# Changing an antibody Fv against a Cyanophyceae phage protein

The target was a phage protein from Cyanophyceae: MKVGDLVRLKQPFRPTITSPETFYFGKVAGIIATESDPEVLVYLCNSDGSEIYVDELGYQAIYSFRLDEVEC

The starting Fv, numbered sequentially along each chain, was: VH: EVQLVESGGGLIQPGGSLRLSCSASEFNIGGQYLTWVRQAPGKGLEWVSIIRNPSSKEYADSVKGRFSISRDDSRNTLYLQMNSLRAEDTAVYYCARIIVYDDSGTLIMTVAIWGQGTMVTVSS VL: QSALTQPPSASGSPGQSVTISCTGTRSDLGDDGYVSWYQQHPGKAPKLIISETNKRPSGVPARFSGSKSGNRASLTVSGLQTEDEADYYCSSLDRSLFVVVFGTGTKVTVL

Structure prediction before any mutation:
């Protein structure tokens, strides 16, 4: 797994409570090795990674998942 | 409008325990970086703890081993369990939402949204 | 990493400029580090006034500006007004722990 890879979220992710928008894929932005567990940093995206979610504050925000929450 | 609300503060004796809650509205706390920051009366901001995902947590040395950060995604709530409290833990405790994003290959962490704070007083 | 270093106080008369420094290490404020600045009035939560070293969020007056050179960042308040009397904190990413660190804080007094 490397930066730029497309990953599938094992559980569909809904970034806001007030919107039904749900994401099934992430585009890897980084992988952080810590003393506890590796985390996978992703942009939320459509199925081919061509459309990146922009949050309510106007950022292409990066979301953190455990390695076991995603699959290639 | 108001995205984060802290609760659970109060007066406690040294050695006691409290659990702080931080309820989020409008956004899903899952996948988000969330932090606790405290401020003793008349003093500066002191970072306390961060949760990046359920398995990825960090603590300031001053609270390590005594405090535990957690979240419950089903209740959209962040927690801080505070044990073995000391007088020096007296502070207003803020929860805050961190936005992580990239600028040309450099990750940026911005503490974008702050709660109103909850007061914890540790005194005999 | 420990807190970023700020002067404990600064003061100016209305209409003057006040500049607050924030000094870190290469691991938090080095060549490509970003800084944020927060304003805090008594009894209130901190408010973000500068992000990404020099960007003002919507609603922040233009008299607030930020800059950075090496491991030193600066916040300048020009045209000082009485409501600018507050505590100011810088903040950055500690890359060794991947956590947020805060500066020691500066109390700005309007004379």
């Amino acid at each position: 797994m490397k930066v730029g890879d497309l990953v599938r979220l094992k559980q569909p992710f809904r970034p806001t409570i007030t919107s039904p928008e749900t994401f099934y894929f992430g585009k890897v932005a980084g992988i952080i090795a810590t003393e506890s567990d590796p985390e996978v940093l992703v942009y939320l995206c459509n199925s081919d990674g061509s459309e990146i979610y922009v949050d309510e504050l106007g950022y292409q925000a990066i979301y953190s998942f455990r390695l076991d929450e995603v699959e290639c | 409008e108001v995205q984060l609300v802290e609760s659970g503060g109060g007066l406690i004796q040294p050695g006691g325990s409290l659990r702080l809650s931080c309820s989020a509205s409008e956004f899903n706390i899952g996948g988000q970086y969330l932090t606790w920051v405290r401020q003793a009366p008349g003093k500066g901001l002191e970072w306390v703890s961060i949760i990046r995902n359920p398995s990825s947590k960090e603590y300031a040395d001053s609270v390590k081993g005594r405090f535990s950060i957690s979240r419950d995604d089903s209740r959209n709530t962040l927690y801080l369990q505070m044990n073995s409290l000391r007088a020096e833990d007296t502070a207003v405790y803020y929860c805050a939402r961190i936005i992580v994003y990239d600028d040309s290959g450099t990750l940026i962490m911005t503490v974008a949204i702050w709660g109103q704070g909850t007061m914890v007083t540790v005194s005999s | 990493q420990s807190a970023l270093t700020q002067p404990p106080s600064a003061s100016g008369s209305p209409g003057q400029s006040v500049t607050i420094s924030c000094t870190g290490t290469r691991s938090d404020l080095g060549d490509d580090g970003y800084v944020s600045w927060y304003q805090q009035h008594p009894g209130k939560a901190p408010k973000l006034i500068i992000s990404e070293t020099n960007k003002r969020p919507s609603g922040v007056p233009a008299r607030f500006s930020g800059s950075k050179s090496g491991n030193r960042a600066s916040l300048t308040v020009s045209g000082l007004q009485t409501e600018d009397e507050a505590d100011y904190y810088c903040s950055s990413l500690d890359r060794s722990l991947f956590v947020v660190v805060f500066g020691t804080g500066t109390k700005v007094t309007v004379l």

All structures and outcomes came from comparing computed models of the complex, and none was measured.

1. With heavy-chain Y33R and light-chain F98Y in place, the binder was predicted to outperform the starting design and became the current lead. In CDR-H1, Y33 had hydrogen-bonded to target E39 and rested against L41 and S64. Arginine traded these contacts for a salt bridge to E39, while the new CDR-L3 tyrosine reached target I32. Heavy-chain R97 also gained a salt bridge to target D55. Charge pairing, added packing or both could have helped.

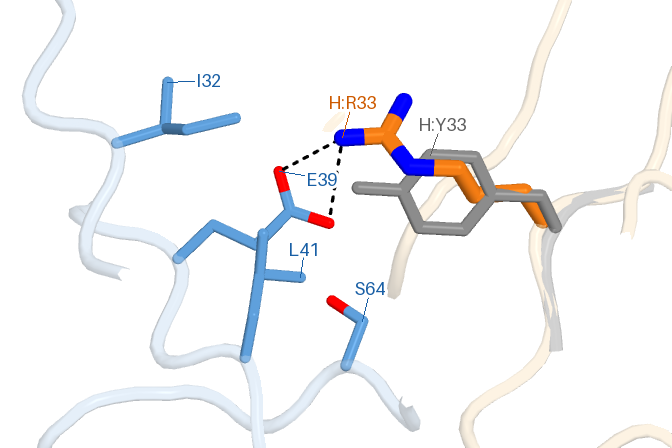
Heavy-chain Y33R is shown with target I32, E39, L41 and S64 (old side chain gray, new orange, target blue). Throughout, dashed lines are the polar contacts of just the one model drawn; the discussion ignores those that don't recur across predictions.

2. As a variant of the current lead, heavy-chain D102F was a weaker binder in the model. The CDR-H3 aspartate had only grazed target Y43 and I62, whereas phenylalanine settled against A29 and I62. Heavy-chain E26 gained contact with target T18, but heavy-chain R52 lost its backbone hydrogen bond to target S64. The extra packing apparently did not repay the disturbance.

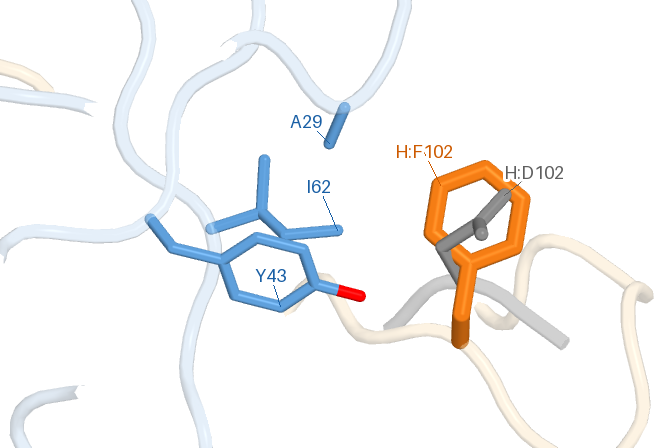
Heavy-chain D102F is shown with target A29, Y43 and I62.

3. The candidate combining heavy-chain E26D and N28F was computed as likely looser than the current lead. In CDR-H1, E26 had shared a backbone hydrogen bond with target I17, and N28 had bonded to the backbone of target R14 and P15. All these bonds disappeared, although D26 bonded to target T16 and F28 lay along the same loop. Nonpolar contact seemed a poor substitute, but neither change was tested alone.

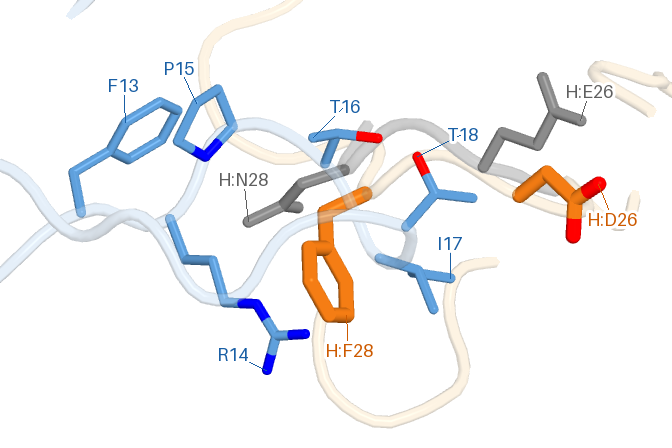
Heavy-chain E26D and N28F appear beside target F13 through T18.

4. Heavy-chain P54Q was flagged by the prediction as probably tighter than the current lead and was carried forward. Both residues barely reached target R66 from CDR-H2, but neighboring heavy-chain S55 now packed against it. Proline restricts the backbone, so its removal may have let the loop settle more comfortably.

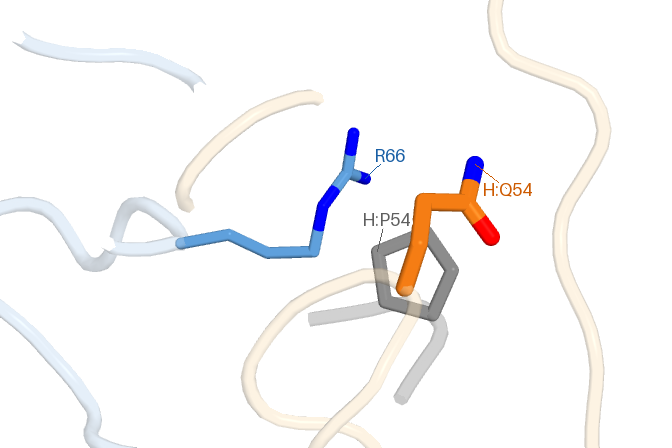
Heavy-chain P54Q is shown with target R66.

5. Heavy-chain G31R with R33Q was predicted to leave the binder far less able to bind the target. In CDR-H1, R31 kept glycine's backbone bond to target S64, adding a salt bridge to E69 and packing against F13, Y63 and F65. Heavy-chain Q33, however, lost the salt bridge to target E39. That loss may have outweighed the gains, though this pair could not separate the effects.

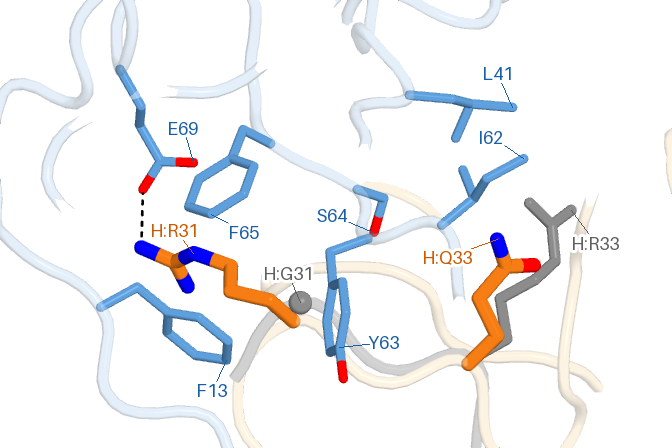
Heavy-chain G31R and R33Q appear with target F13, L41, I62 through F65, and E69.

6. The heavy-chain N28T candidate was expected to bind about as tightly as the current lead, which stayed in place. Threonine gave up contact with target I17 but preserved the hydrogen bonds to R14 and P15 and the packing against F13 and P15. Another small polar residue evidently could do the same job.

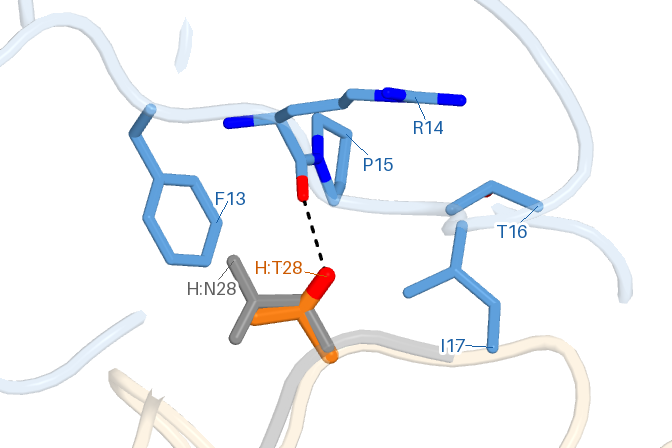
Heavy-chain N28T is shown with target F13 through I17.

7. With heavy-chain R33Y and S55H in place, the binder was predicted to fall far short of the current lead. The restored tyrosine recovered its packing but offered target E39 a hydrogen bond in place of a salt bridge. Histidine touched target D37 and R66 much as serine had. The lost charge was therefore the likelier cause, although a cost from histidine remained possible.

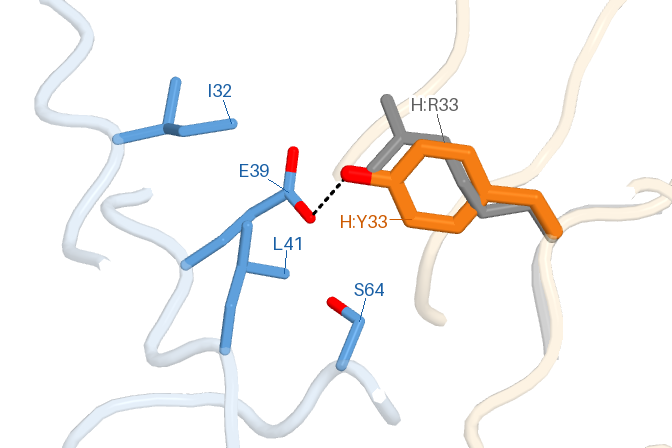
Heavy-chain R33Y appears with target I32, E39, L41 and S64.

8. As a variant of the current lead, heavy-chain R97I with I99S was modelled as a much weaker binder. In CDR-H3, R97 had formed a salt bridge with target E56, and I99 had nestled against target L57 and Y59. Neither replacement held a steady contact, and heavy-chain N28 and N53 lost interactions too. This patch appeared to favor a positive charge beside a nonpolar side chain, though their separate contributions were unresolved.

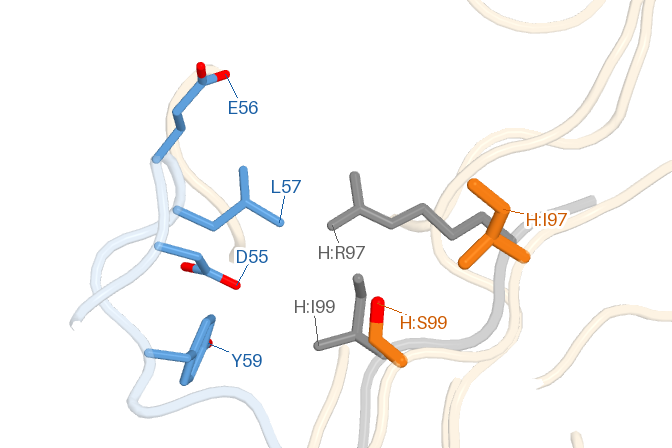
Heavy-chain R97I and I99S appear with target D55, E56, L57 and Y59.

9. Heavy-chain F27Y with R52K was computed as likely on par with the current lead and was not kept. Either aromatic ring in CDR-H1 merely brushed target P15, T16 and I17. In CDR-H2, lysine retained arginine's charge, its packing against target E39 and its backbone bond to target S64, which plausibly explained the tolerance.

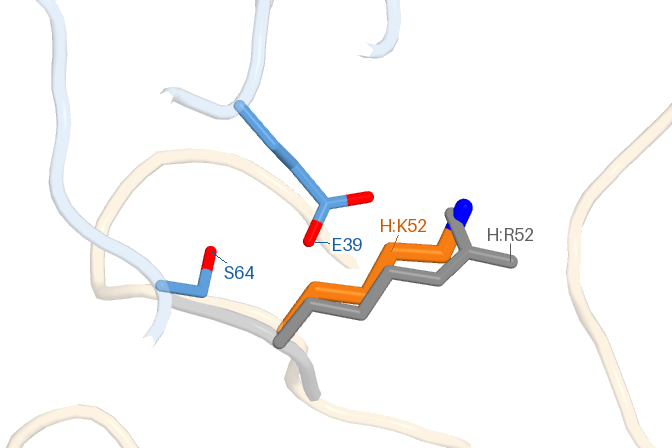
Heavy-chain R52K is shown with target E39 and S64.

10. Heavy-chain S55T was flagged in the model as probably indistinguishable from the current lead, so serine stayed. Serine had lain against target D37 and R66, while threonine hydrogen-bonded to D37 and still touched R66. Both carry a hydroxyl, and the extra methyl group seemed to add little.

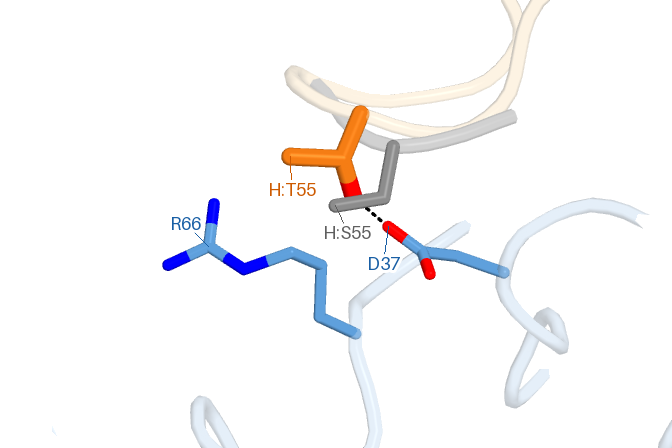
Heavy-chain S55T is shown with target D37 and R66.

11. Light-chain E52W was predicted to leave the binder much less able to bind the target. Neither residue at this CDR-L2 position made steady contact, so direct interactions did not explain the result. Heavy-chain S55 lost its packing against target R66, as did heavy-chain I99 against target L57, suggesting that added bulk or lost charge acted indirectly.

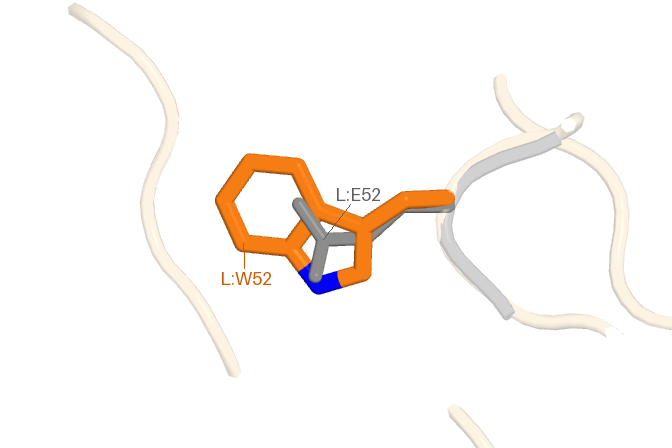
Light-chain E52W is shown with the old binder laid onto the new pose and no target residue near enough to draw.

12. The candidate with heavy-chain S55T and L107P was expected to bind far more weakly than the current lead. Threonine again bonded to target D37, while proline in CDR-H3 lost leucine's faint contacts with target L41 and I62. Since S55T alone had been neutral, proline was the probable cause, perhaps because it distorted the loop.

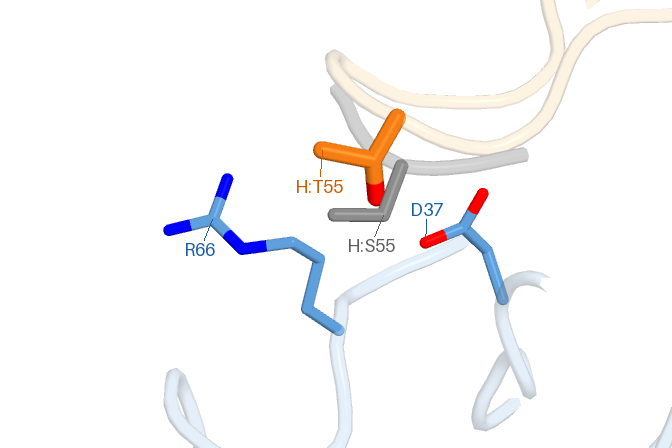
Heavy-chain S55T appears beside target D37 and R66.

13. With heavy-chain G31N and I99V in place, the binder was predicted to outperform the current lead and replaced it. Asparagine kept glycine's backbone bond to target S64, added hydrogen bonds to E69 and the S64 backbone, and packed against F13 and F65. Valine held on to target Y59 but lost L57, and heavy-chain S55 slipped off target R66. The new asparagine contacts offered the likelier explanation, although neither change was isolated.

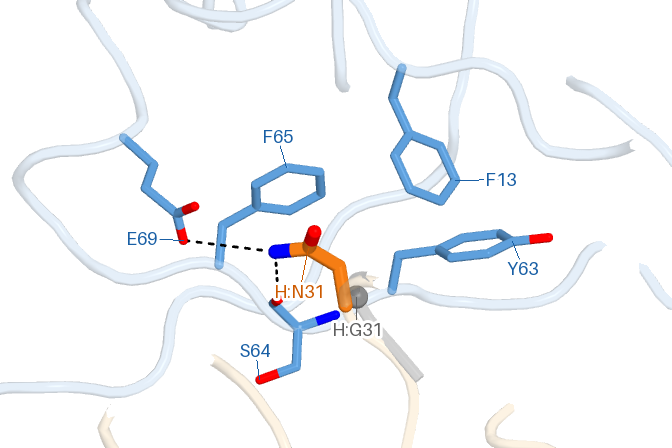
Heavy-chain G31N appears with target F13, Y63, S64, F65 and E69.

14. As a variant of this new lead, heavy-chain N28T was modelled as an equally effective binder and was not adopted. Threonine again lost target I17 while maintaining the bonds to R14 and P15. A further hydrogen bond to the target P15 backbone brought no evident benefit.

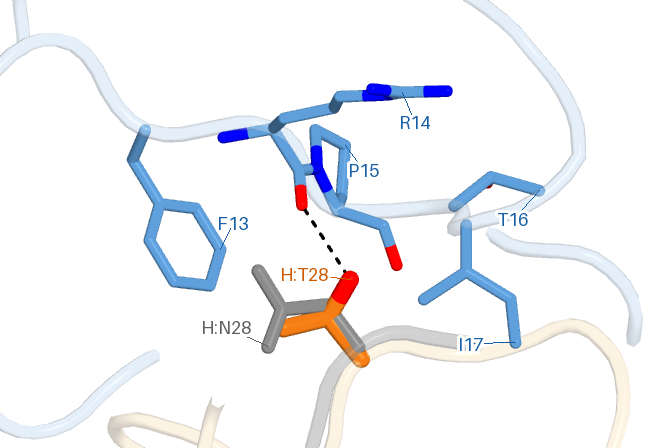
Heavy-chain N28T appears beside target F13 through I17.

15. Heavy-chain R33Q alone was computed as likely far looser than the current lead. Glutamine surrendered the salt bridge to target E39 and only skimmed L41 and I62. A new hydrogen bond from heavy-chain S56 to target E39 did not compensate. Together with candidates 5 and 7, this suggested that the site needed a positive charge, which neither glutamine nor tyrosine supplied.

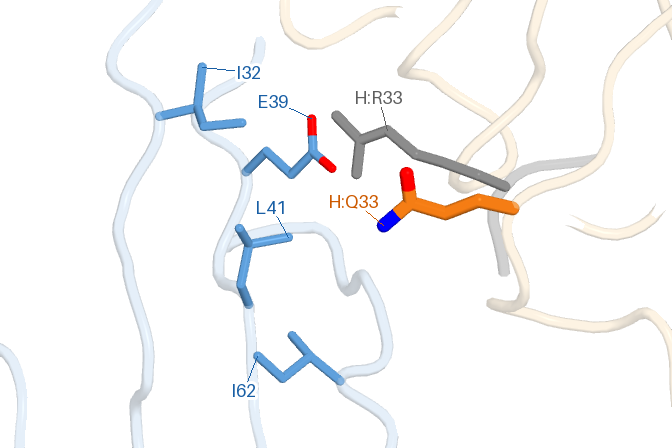
Heavy-chain R33Q appears with target I32, E39, L41 and I62.

16. The candidate with heavy-chain S55T and V100A was expected to bind about as tightly as the current lead and was set aside. Threonine exchanged serine's hydrogen bond to target D37 for packing against R66. In CDR-H3, alanine lost valine's packing against target I62 but kept the backbone hydrogen bond to it, which seemed to matter more than the side chain.

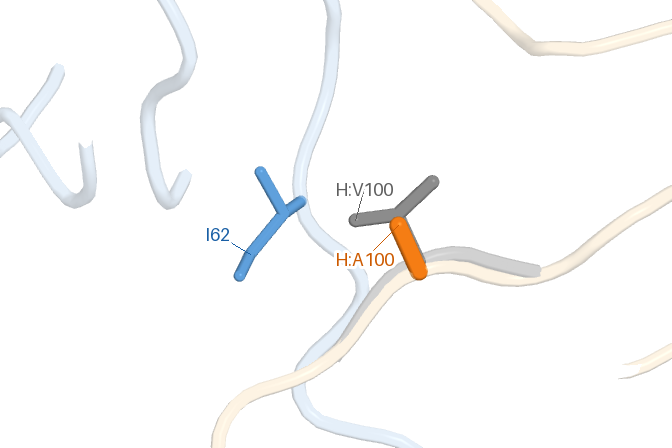
Heavy-chain V100A is shown with target I62.

Candidate 13 was the best design overall, carrying heavy-chain G31N, Y33R, P54Q and I99V and light-chain F98Y. It was predicted to bind far better than the starting design, with a confidently modelled interface.

Its sequence was: VH: EVQLVESGGGLIQPGGSLRLSCSASEFNIGNQRLTWVRQAPGKGLEWVSIIRNQSSKEYADSVKGRFSISRDDSRNTLYLQMNSLRAEDTAVYYCARIVVYDDSGTLIMTVAIWGQGTMVTVSS VL: QSALTQPPSASGSPGQSVTISCTGTRSDLGDDGYVSWYQQHPGKAPKLIISETNKRPSGVPARFSGSKSGNRASLTVSGLQTEDEADYYCSSLDRSLYVVVFGTGTKVTVL

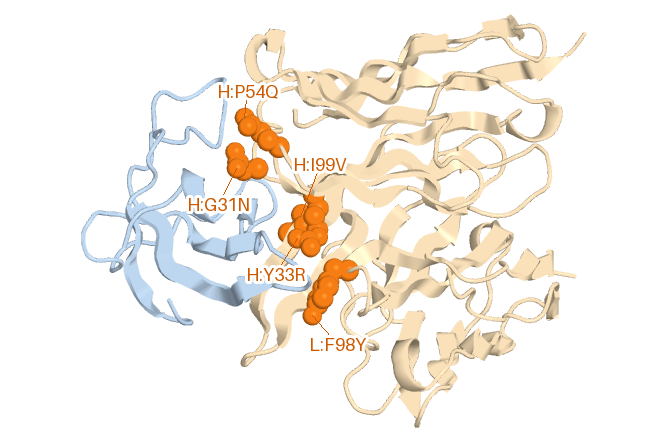
The final complex is shown with the target pale blue, the binder pale orange and the changed side chains as orange spheres.

The predictions most clearly favored arginine at heavy-chain position 33, opposite target E39. They also favored heavy-chain R97 facing target D55 and E56, with a branched nonpolar residue at heavy-chain 99 against target Y59. Compact polar side chains suited CDR-H1: asparagine or threonine at 28 for the backbone of target R14 and P15, and probably asparagine at 31 for target S64 and E69. Glutamine was preferred to proline at heavy-chain 54, and light-chain Y98 may have helped by covering target I32. Heavy-chain 27, 52, 55 and 100 tolerated conservative changes.

The predictions disfavored removing those salt bridges, giving up hydrogen bonds to the backbone of target R14 through I17, placing bulky aromatics at heavy-chain 102 or light-chain 52, and probably introducing proline at heavy-chain 107. Added packing did not rescue candidates that had lost the key polar interactions.